The target was a CinA C-terminal domain-containing protein from Mycoplasmatota, possibly represented here by a single domain.

Target sequence: MTNYSKDVFLQLLKYNYTIAFAESMTGGALASNLVLNPGASDVIGYSVVTYSDQVKIKHLNINPMLIDIHGVVSNVIAMEMAKSVRQIAESNIGVGITGNAGPTATGNAQVGEVWVAVDYLGEVYSYHLQLKQLSREEVIEQTVKVVYSMLNQLLKK

Starting minibinder, 63 residues: MKITPDLNEEQKIKLREKLIEKGIDPDSLISSKNTDEDIDKAMNAMIAMFEVNPGLVPTLEIE

The two are predicted to dock like this:
Amino acid sequence: MTNYSKDVFLQLLKYNYTIAFAESMTGGALASNLVLNPGASDVIGYSVVTYSDQVKIKHLNINPMLIDIHGVVSNVIAMEMAKSVRQIAESNIGVGITGNAGPTATGNAQVGEVWVAVDYLGEVYSYHLQLKQLSREEVIEQTVKVVYSMLNQLLKK
Amino acid sequence: MKITPDLNEEQKIKLREKLIEKGIDPDSLISSKNTDEDIDKAMNAMIAMFEVNPGLVPTLEIE
């Protein structure tokens, strides 16, 4: 796998920051990418793959009513995942990812629809990705690339 | 790639100013290619959009 996290890793070390990921669709690929860097244990400790609604409710303390109202693939849930994982990990940064990698559309989520939230020192940035004409594997990889680009830009200023 | 912000005219003016301060050509936010540099510029633009409107949730479209 391509290492998209090298610059983010170096910046996290520079600031003595830690990061935690609450992943769904990406299945651990965000955390796995950061671990490619020797010494990653200095910047990442706790992360979680909350691949079902019940796991998000139980382990991230996400209000099930928010899932019912907004759907699990939504801005609200991505933001809740980011905030919760940051608190659990006691990290400087928390990242929440929910989306549909395909190959089929589900409920209120289209293939390649991804919601990303980054809780950066308590300030939550969120955005919507529409990754079109990509395979399941390509949606996951492109998401990892974009998230690390966002993290890198946040860490620079 | 394409970014879809939801900004009023005053916010668009502030966004343009912030992009210029970051050394980003405001007219370069639409690209027919998805290079690493293009993605980095898009992420900087999205951060600038948040600074102009903290409640904004922009869409990044990549093909």
């Amino acid at each position: 796998m391509t290492n998209y996290s090298k610059d983010v890793f170096l910046q996290l070390l520079k600031y003595n920051y830690t990061i935690a990921f609450a992943e769904s669709m990406t299945g651990g690929a965000l955390a796995s990418n950061l671990v490619l860097n020797p010494g990653a244990s200095d910047v990442i400790g706790y992360s979680v793959v909350t691949y079902s609604d019940q796991v998000k409710i139980k382990h991230l303390n996400i209000n099930p009513m928010l899932i019912d109202i907004h759907g699990v693939v939504s801005n609200v849930i991505a933001m809740e995942m980011a905030k919760s994982v940051r608190q659990i990990a006691e990290s400087n940064i928390g990242v929440g990812i929910t989306g549909n990698a395909g190959p089929t559309a589900t409920g209120n989520a289209q293939v390649g629809e991804v919601w990303v939230a980054v809780d950066y020192l308590g300030e939550v940035y969120s955005y919507h990705l529409q990754l079109k004409q990509l395979s399941r594997e390509e949606v996951i990889e492109q998401t990892v690339k974009v998230v690390y680009s966002m993290l890198n830009q946040l860490l620079k200023k | 790639m394409k970014i879809t912000p939801d900004l009023n005219e005053e916010q668009k003016i502030k966004l343009r100013e912030k992009l210029i301060e970051k050394g980003i050509d405001p007219d370069s936010l639409i690209s027919s290619k998805n290079t690493d540099e293009d993605i980095d510029k898009a992420m900087n633009a999205m951060i600038a959009m948040f600074e102009v409107n903290p409640g904004l949730v922009p869409t990044l479209e990549i093909e």

The site combined a target helix, running through Lys145 to Leu154, with a neighbouring strand spanning Tyr125 to Lys132. The binder laid its second helix across this surface, while a loop and its C-terminal strand followed the target strand. All structures and changes in binding described here were computed, and none was checked by measurement.

## Round 1: position 56

The edit p.Leu56Phe replaced a binder loop leucine that only grazed target Ser126. The predicted effect was neutral, and the starting sequence remained the working design. Phenylalanine made equally little contact, so its ring apparently found nothing to engage.

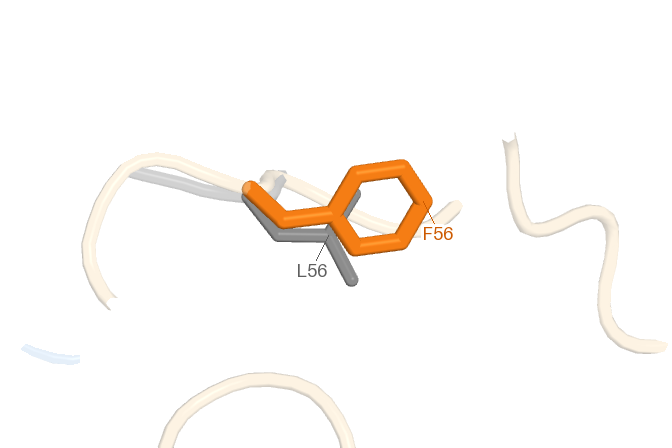
The p.Leu56Phe edit, with the old side chain gray and the new one orange; target residues, blue in the close-ups, are too distant to appear here. Each close-up shows one of several predicted models, with close polar atoms joined by dashes; a bond that most other predictions lack is treated as absent in the text.

## Round 2: position 50

In the binder's second helix, Phe50 rested against target Glu123, Val124 and Tyr125. With p.Phe50Leu, the design scored below the working design. No reliable pose emerged, but leucine may have been a poor substitute for a broad, flat ring against this strand.

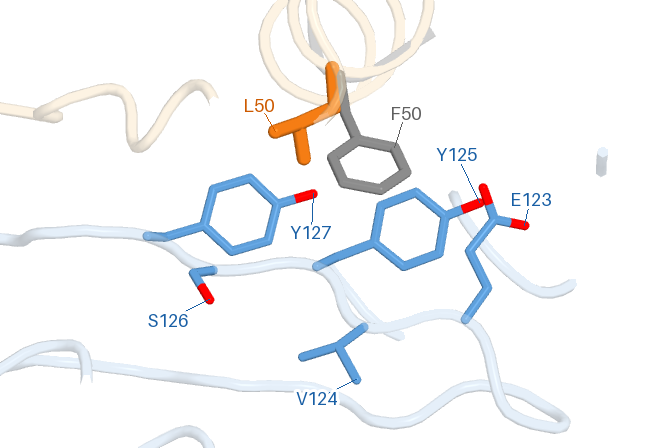
The p.Phe50Leu edit beside target residues Glu123 through Tyr127.

## Round 3: position 58

The edit p.Pro58Lys changed a loop proline that lay against target Tyr127 and shared a backbone hydrogen bond with His128. The predicted effect was negative. The complex could not be modelled with confidence; proline's rigidity had perhaps helped align the backbone for strand pairing.

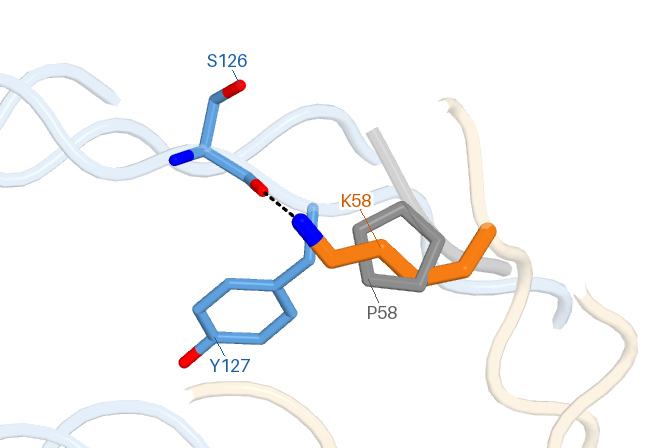
The p.Pro58Lys edit near target Ser126 and Tyr127.

## Round 4: position 43

Binder Met43 reached from its helix to target Val146, Ser149, Met150 and Gln153. The p.Met43Ile variant scored below the working design. Its placement was uncertain, though a shorter, branched side chain plausibly could not follow the surface as flexible methionine did.

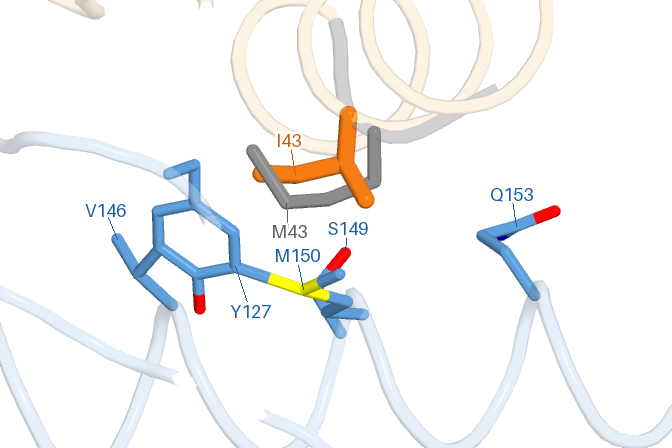
The p.Met43Ile edit with target Tyr127, Val146, Ser149, Met150 and Gln153.

## Round 5: position 60

The edit p.Leu60Thr fell in the binder's strand, where leucine contacted target Leu129 and formed backbone hydrogen bonds with His128 and Gln130. Its predicted effect was negative. No dependable pose was obtained. Threonine generally suits strands, so lost hydrophobic contact seemed the likelier cause.

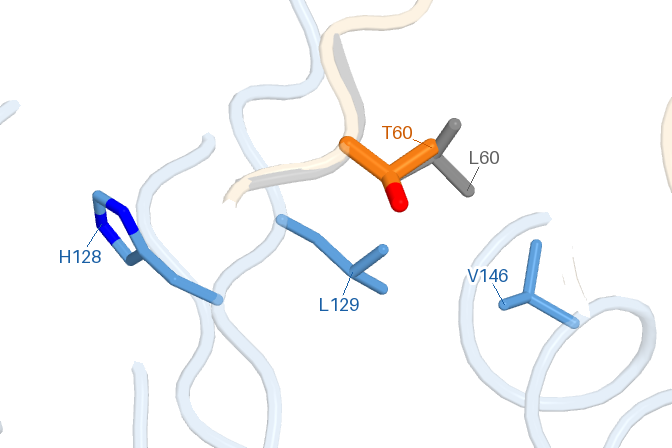
The p.Leu60Thr edit near target His128, Leu129 and Val146.

## Round 6: position 44

Asn44, on the binder helix, touched target Gln153 and hydrogen-bonded to it. The p.Asn44Ala variant scored above the working design and replaced it. Alanine scarcely reached Gln153. Its stronger preference for helices may have outweighed a hydrogen bond that water could also supply.

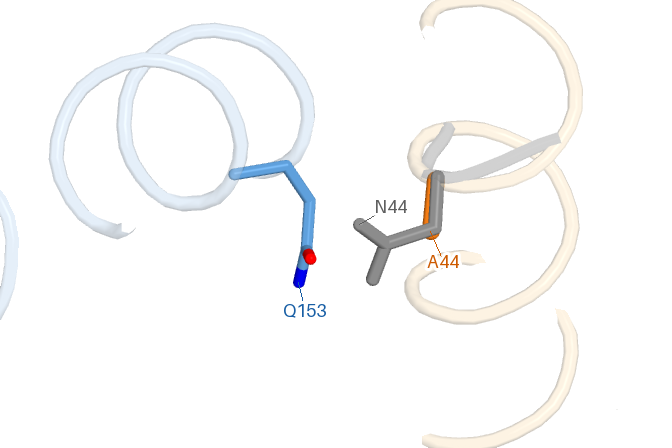
The p.Asn44Ala edit opposite target Gln153.

## Round 7: position 46

The edit p.Met46Ala shortened a helix side chain that pressed against target Tyr127 and Met150. The predicted effect was positive, and the edit was carried forward alongside Ala44.

Alanine only brushed Tyr127, but binder Met43 and Phe50 now both met that ring, and binder Ile47 reached target Lys157. In exchange, Met43 left target Val146, Ile47 left Met150, and binder Val57 left Asn75. Removing bulk apparently let the neighbouring side chains settle around the tyrosine.

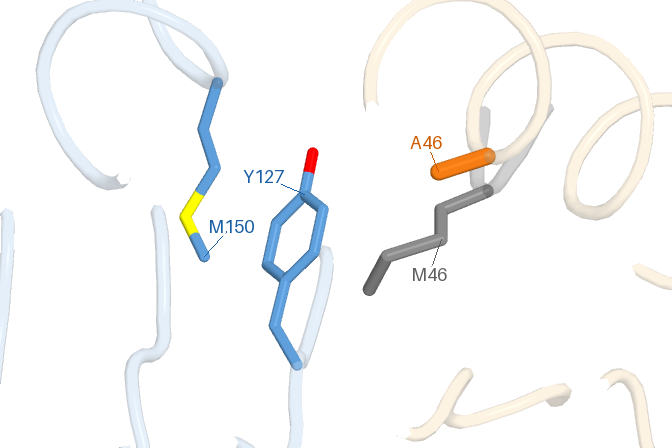
The p.Met46Ala edit beside target Tyr127 and Met150.

## Round 8: position 62

Near the end of the binder strand, Ile62 contacted target Leu131 and made backbone hydrogen bonds to Gln130 and Lys132. For p.Ile62Glu, the predicted effect was strongly negative. The model gave no trustworthy pose, but placing a charge against a hydrophobic patch would be expected to cost binding.

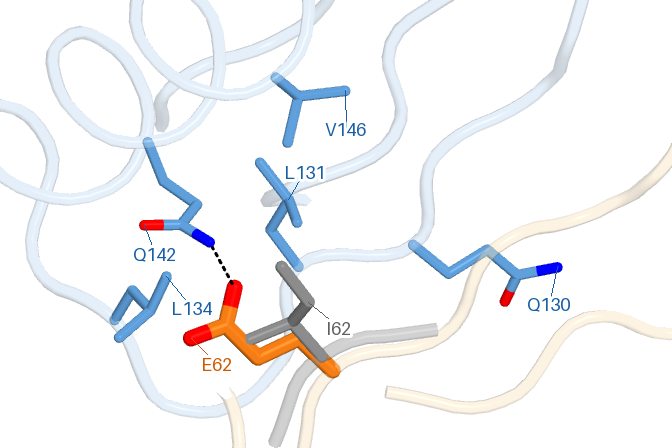
The p.Ile62Glu edit with target Gln130, Leu131, Leu134, Gln142 and Val146.

## Round 9: position 36

The edit p.Asp36Tyr replaced a helix aspartate that lay against target Lys145 and formed a salt bridge with it. This variant scored far below the working design. Tyrosine kept no stable target contact, although binder Ala46 now met Tyr127. The charge pair had probably secured this end of the helix.

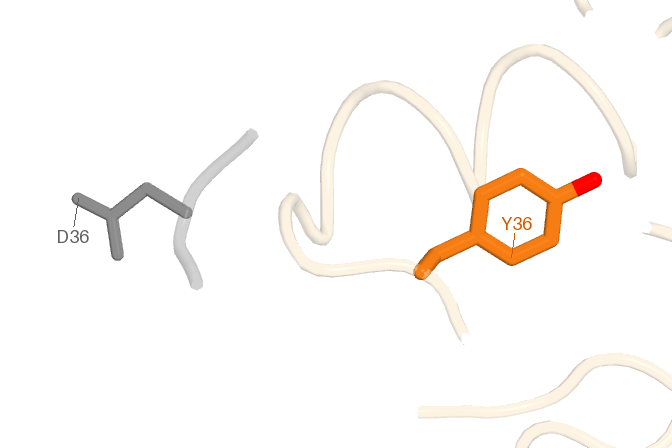
The p.Asp36Tyr edit, with the old binder overlaid on the new pose and no target residue near enough to draw.

## Round 10: position 40

One helical turn along, binder Asp40 hydrogen-bonded to target Ser149. The predicted effect of p.Asp40Leu was negative. Leucine still touched the serine, and binder Ala44 gained contact with Gln153, but a hydrocarbon side chain could not partner the hydroxyl, which likely explained the loss.

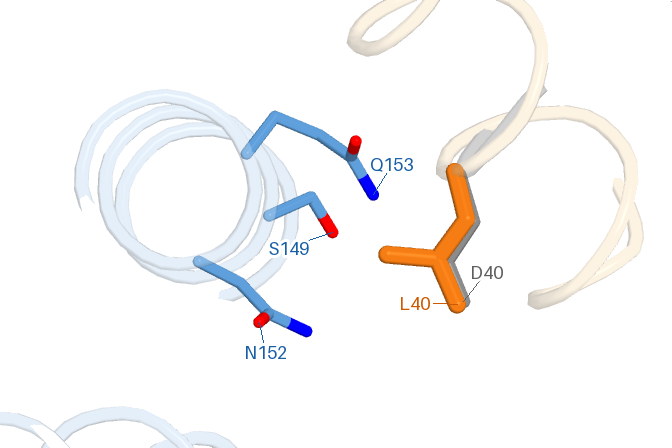
The p.Asp40Leu edit facing target Ser149, Asn152 and Gln153.

## Round 11: position 43

The edit p.Met43Ala trimmed the methionine that now spanned target Tyr127, Ser149, Met150 and Gln153. The result scored far below the working design.

Alanine retained only Ser149. Binder Ile47 lost target Lys157 and Phe50 lost Tyr127, while binder Ala44, Ala46 and Pro58 picked up contacts that evidently did not compensate. Together with the isoleucine result, this suggested a need for methionine's reach between the target's helix and strand.

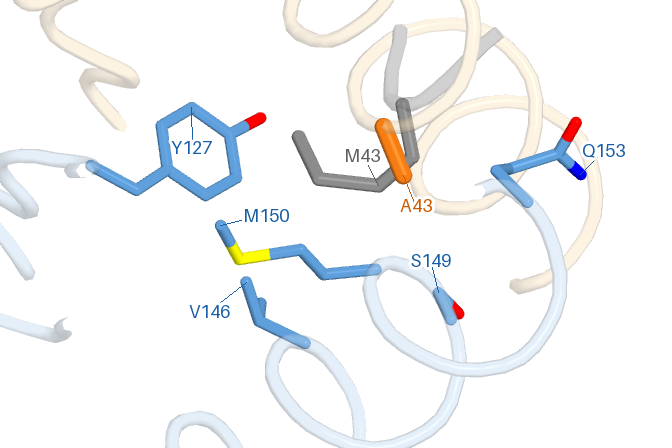
The p.Met43Ala edit amid target Tyr127, Val146, Ser149, Met150 and Gln153.

## Round 12: position 57

In the binder loop, Val57 nestled against target Trp115, Ser126 and Tyr127. The edit p.Val57Leu had a strongly negative predicted effect.

Leucine kept Trp115 and reached Asn75 but lost the strand residues. Binder Phe50 also left Tyr127, amid wider rearrangements that included a new salt bridge between binder Glu51 and target Lys157. The longer side chain probably disturbed the fit around the tyrosine.

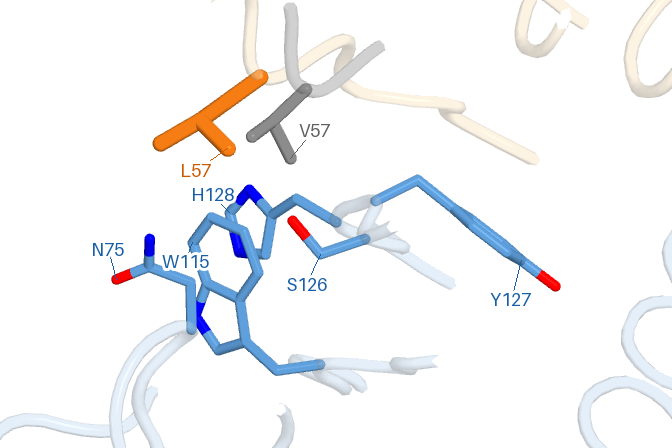
The p.Val57Leu edit with target Asn75, Trp115, Ser126, Tyr127 and His128.

## Round 13: position 50

The edit p.Phe50Tyr added a hydroxyl to the binder ring then lying against target Tyr125 and Tyr127. It scored far below the working design. Tyrosine hydrogen-bonded to target Glu123 and kept Tyr125 but lost Tyr127, while binder Ile47 lost Lys157. Accommodating the hydroxyl may have drawn the ring out of a better position.

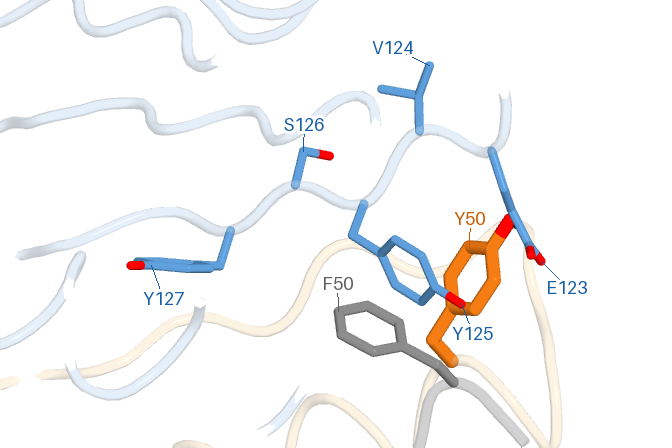
The p.Phe50Tyr edit along the target stretch from Glu123 to Tyr127.

## Round 14: position 56

Binder Leu56, still marginally in contact with target Ser126, was changed by p.Leu56Val. The predicted effect was positive, and valine joined the working design. It touched the serine just as lightly, so the contacts did not explain the gain.

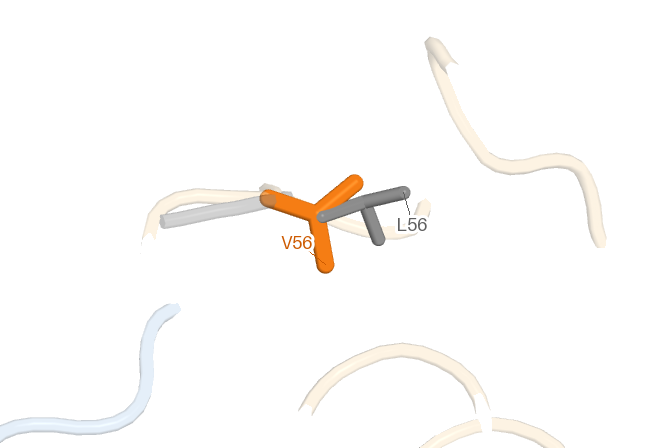
The p.Leu56Val edit, with no target residue close enough to show.

## Round 15: position 50

The edit p.Phe50Gln exchanged the binder ring resting on target Tyr125 and Tyr127 for an amide. The variant scored below the working design.

Glutamine touched both tyrosines and hydrogen-bonded to Tyr127 and the Ser126 backbone, while binder Met43 shifted from Tyr127 to Val146. With leucine and tyrosine also faring worse, the position seemed to favor a wholly nonpolar aromatic ring.

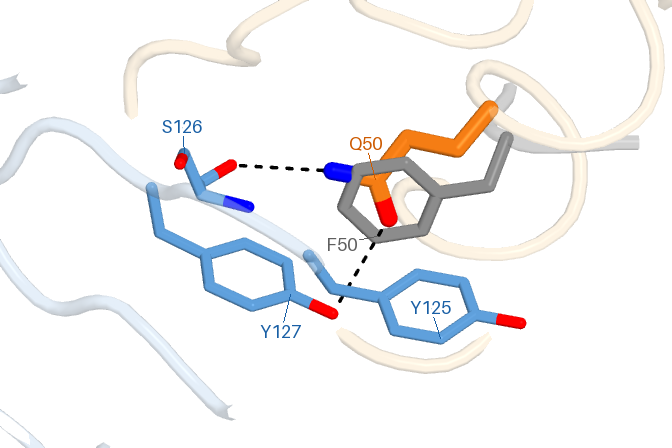
The p.Phe50Gln edit beside target Tyr125, Ser126 and Tyr127.

## Round 16: position 46

Binder Ala46, in faint contact with target Tyr127, was enlarged by p.Ala46Val. The predicted effect was negative. Valine contacted Tyr127 and Met150, as methionine had, and several neighbours reverted to their earlier partners, with binder Phe50 losing Tyr127. This supported the inference that the position served best by leaving room.

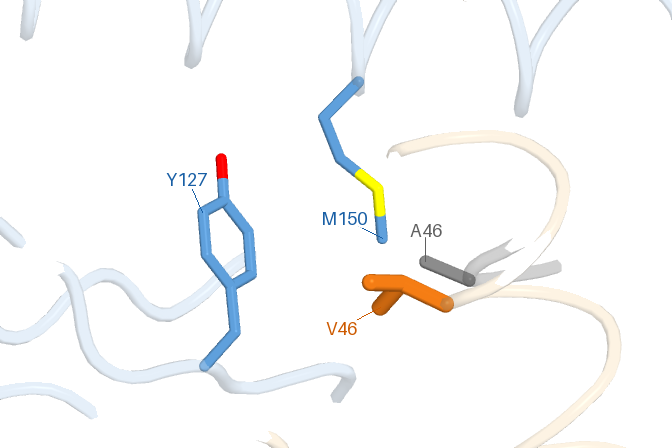
The p.Ala46Val edit next to target Tyr127 and Met150.

## Round 17: position 30

The edit p.Ile30Gly removed a binder loop side chain that had no persistent target contact. The variant scored level with the working design and was not adopted. Glycine likewise made no lasting contact, consistent with a position outside the interface.

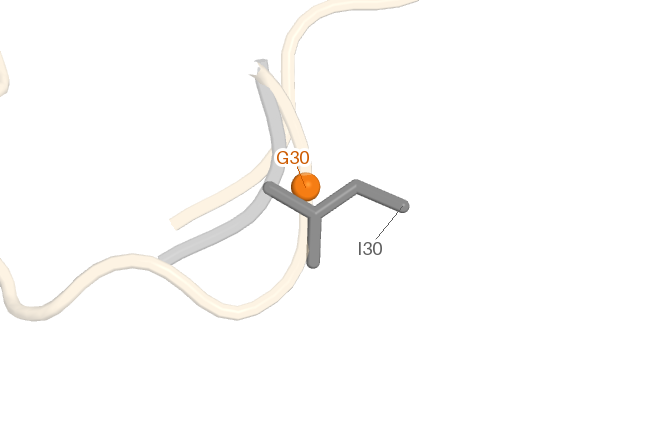
The p.Ile30Gly edit, with no target residue within drawing range.

## The resulting design

The best design was p.Asn44Ala + p.Met46Ala + p.Leu56Val. It scored far above the starting design, with a confidently predicted interface.

Final sequence: MKITPDLNEEQKIKLREKLIEKGIDPDSLISSKNTDEDIDKAMAAAIAMFEVNPGVVPTLEIE

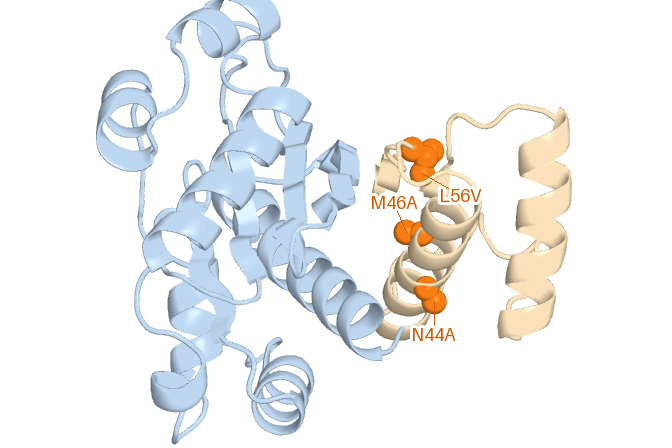
The final complex, with the target pale blue, the binder pale orange and the changed side chains as orange spheres.

## What the target asked of a binder

The predictions favored a binder strand paired with target His128, Gln130 and Lys132, led in by Pro58, with hydrophobic Leu60 and Ile62 facing target Leu129 and Leu131. Around target Tyr127, they favored a long, flexible methionine at binder position 43, phenylalanine at 50 and compact valine at 57, with alanine at 46 leaving space. Binder Asp36 and Asp40 supplied polar partners for target Lys145 and Ser149.

Alanine was preferred at binder position 44 and, for unclear reasons, valine at 56. Binder Ile39, Ile47, Thr59, Glu61 and Glu63 also contacted the target but were never varied.

The predictions argued against extra bulk at 46 or 57, shorter side chains at 43, polar replacements at 50, 60 or 62, and hydrophobic replacements for the helix aspartates. Added hydrogen bonds did not make up for disturbed packing around target Tyr127.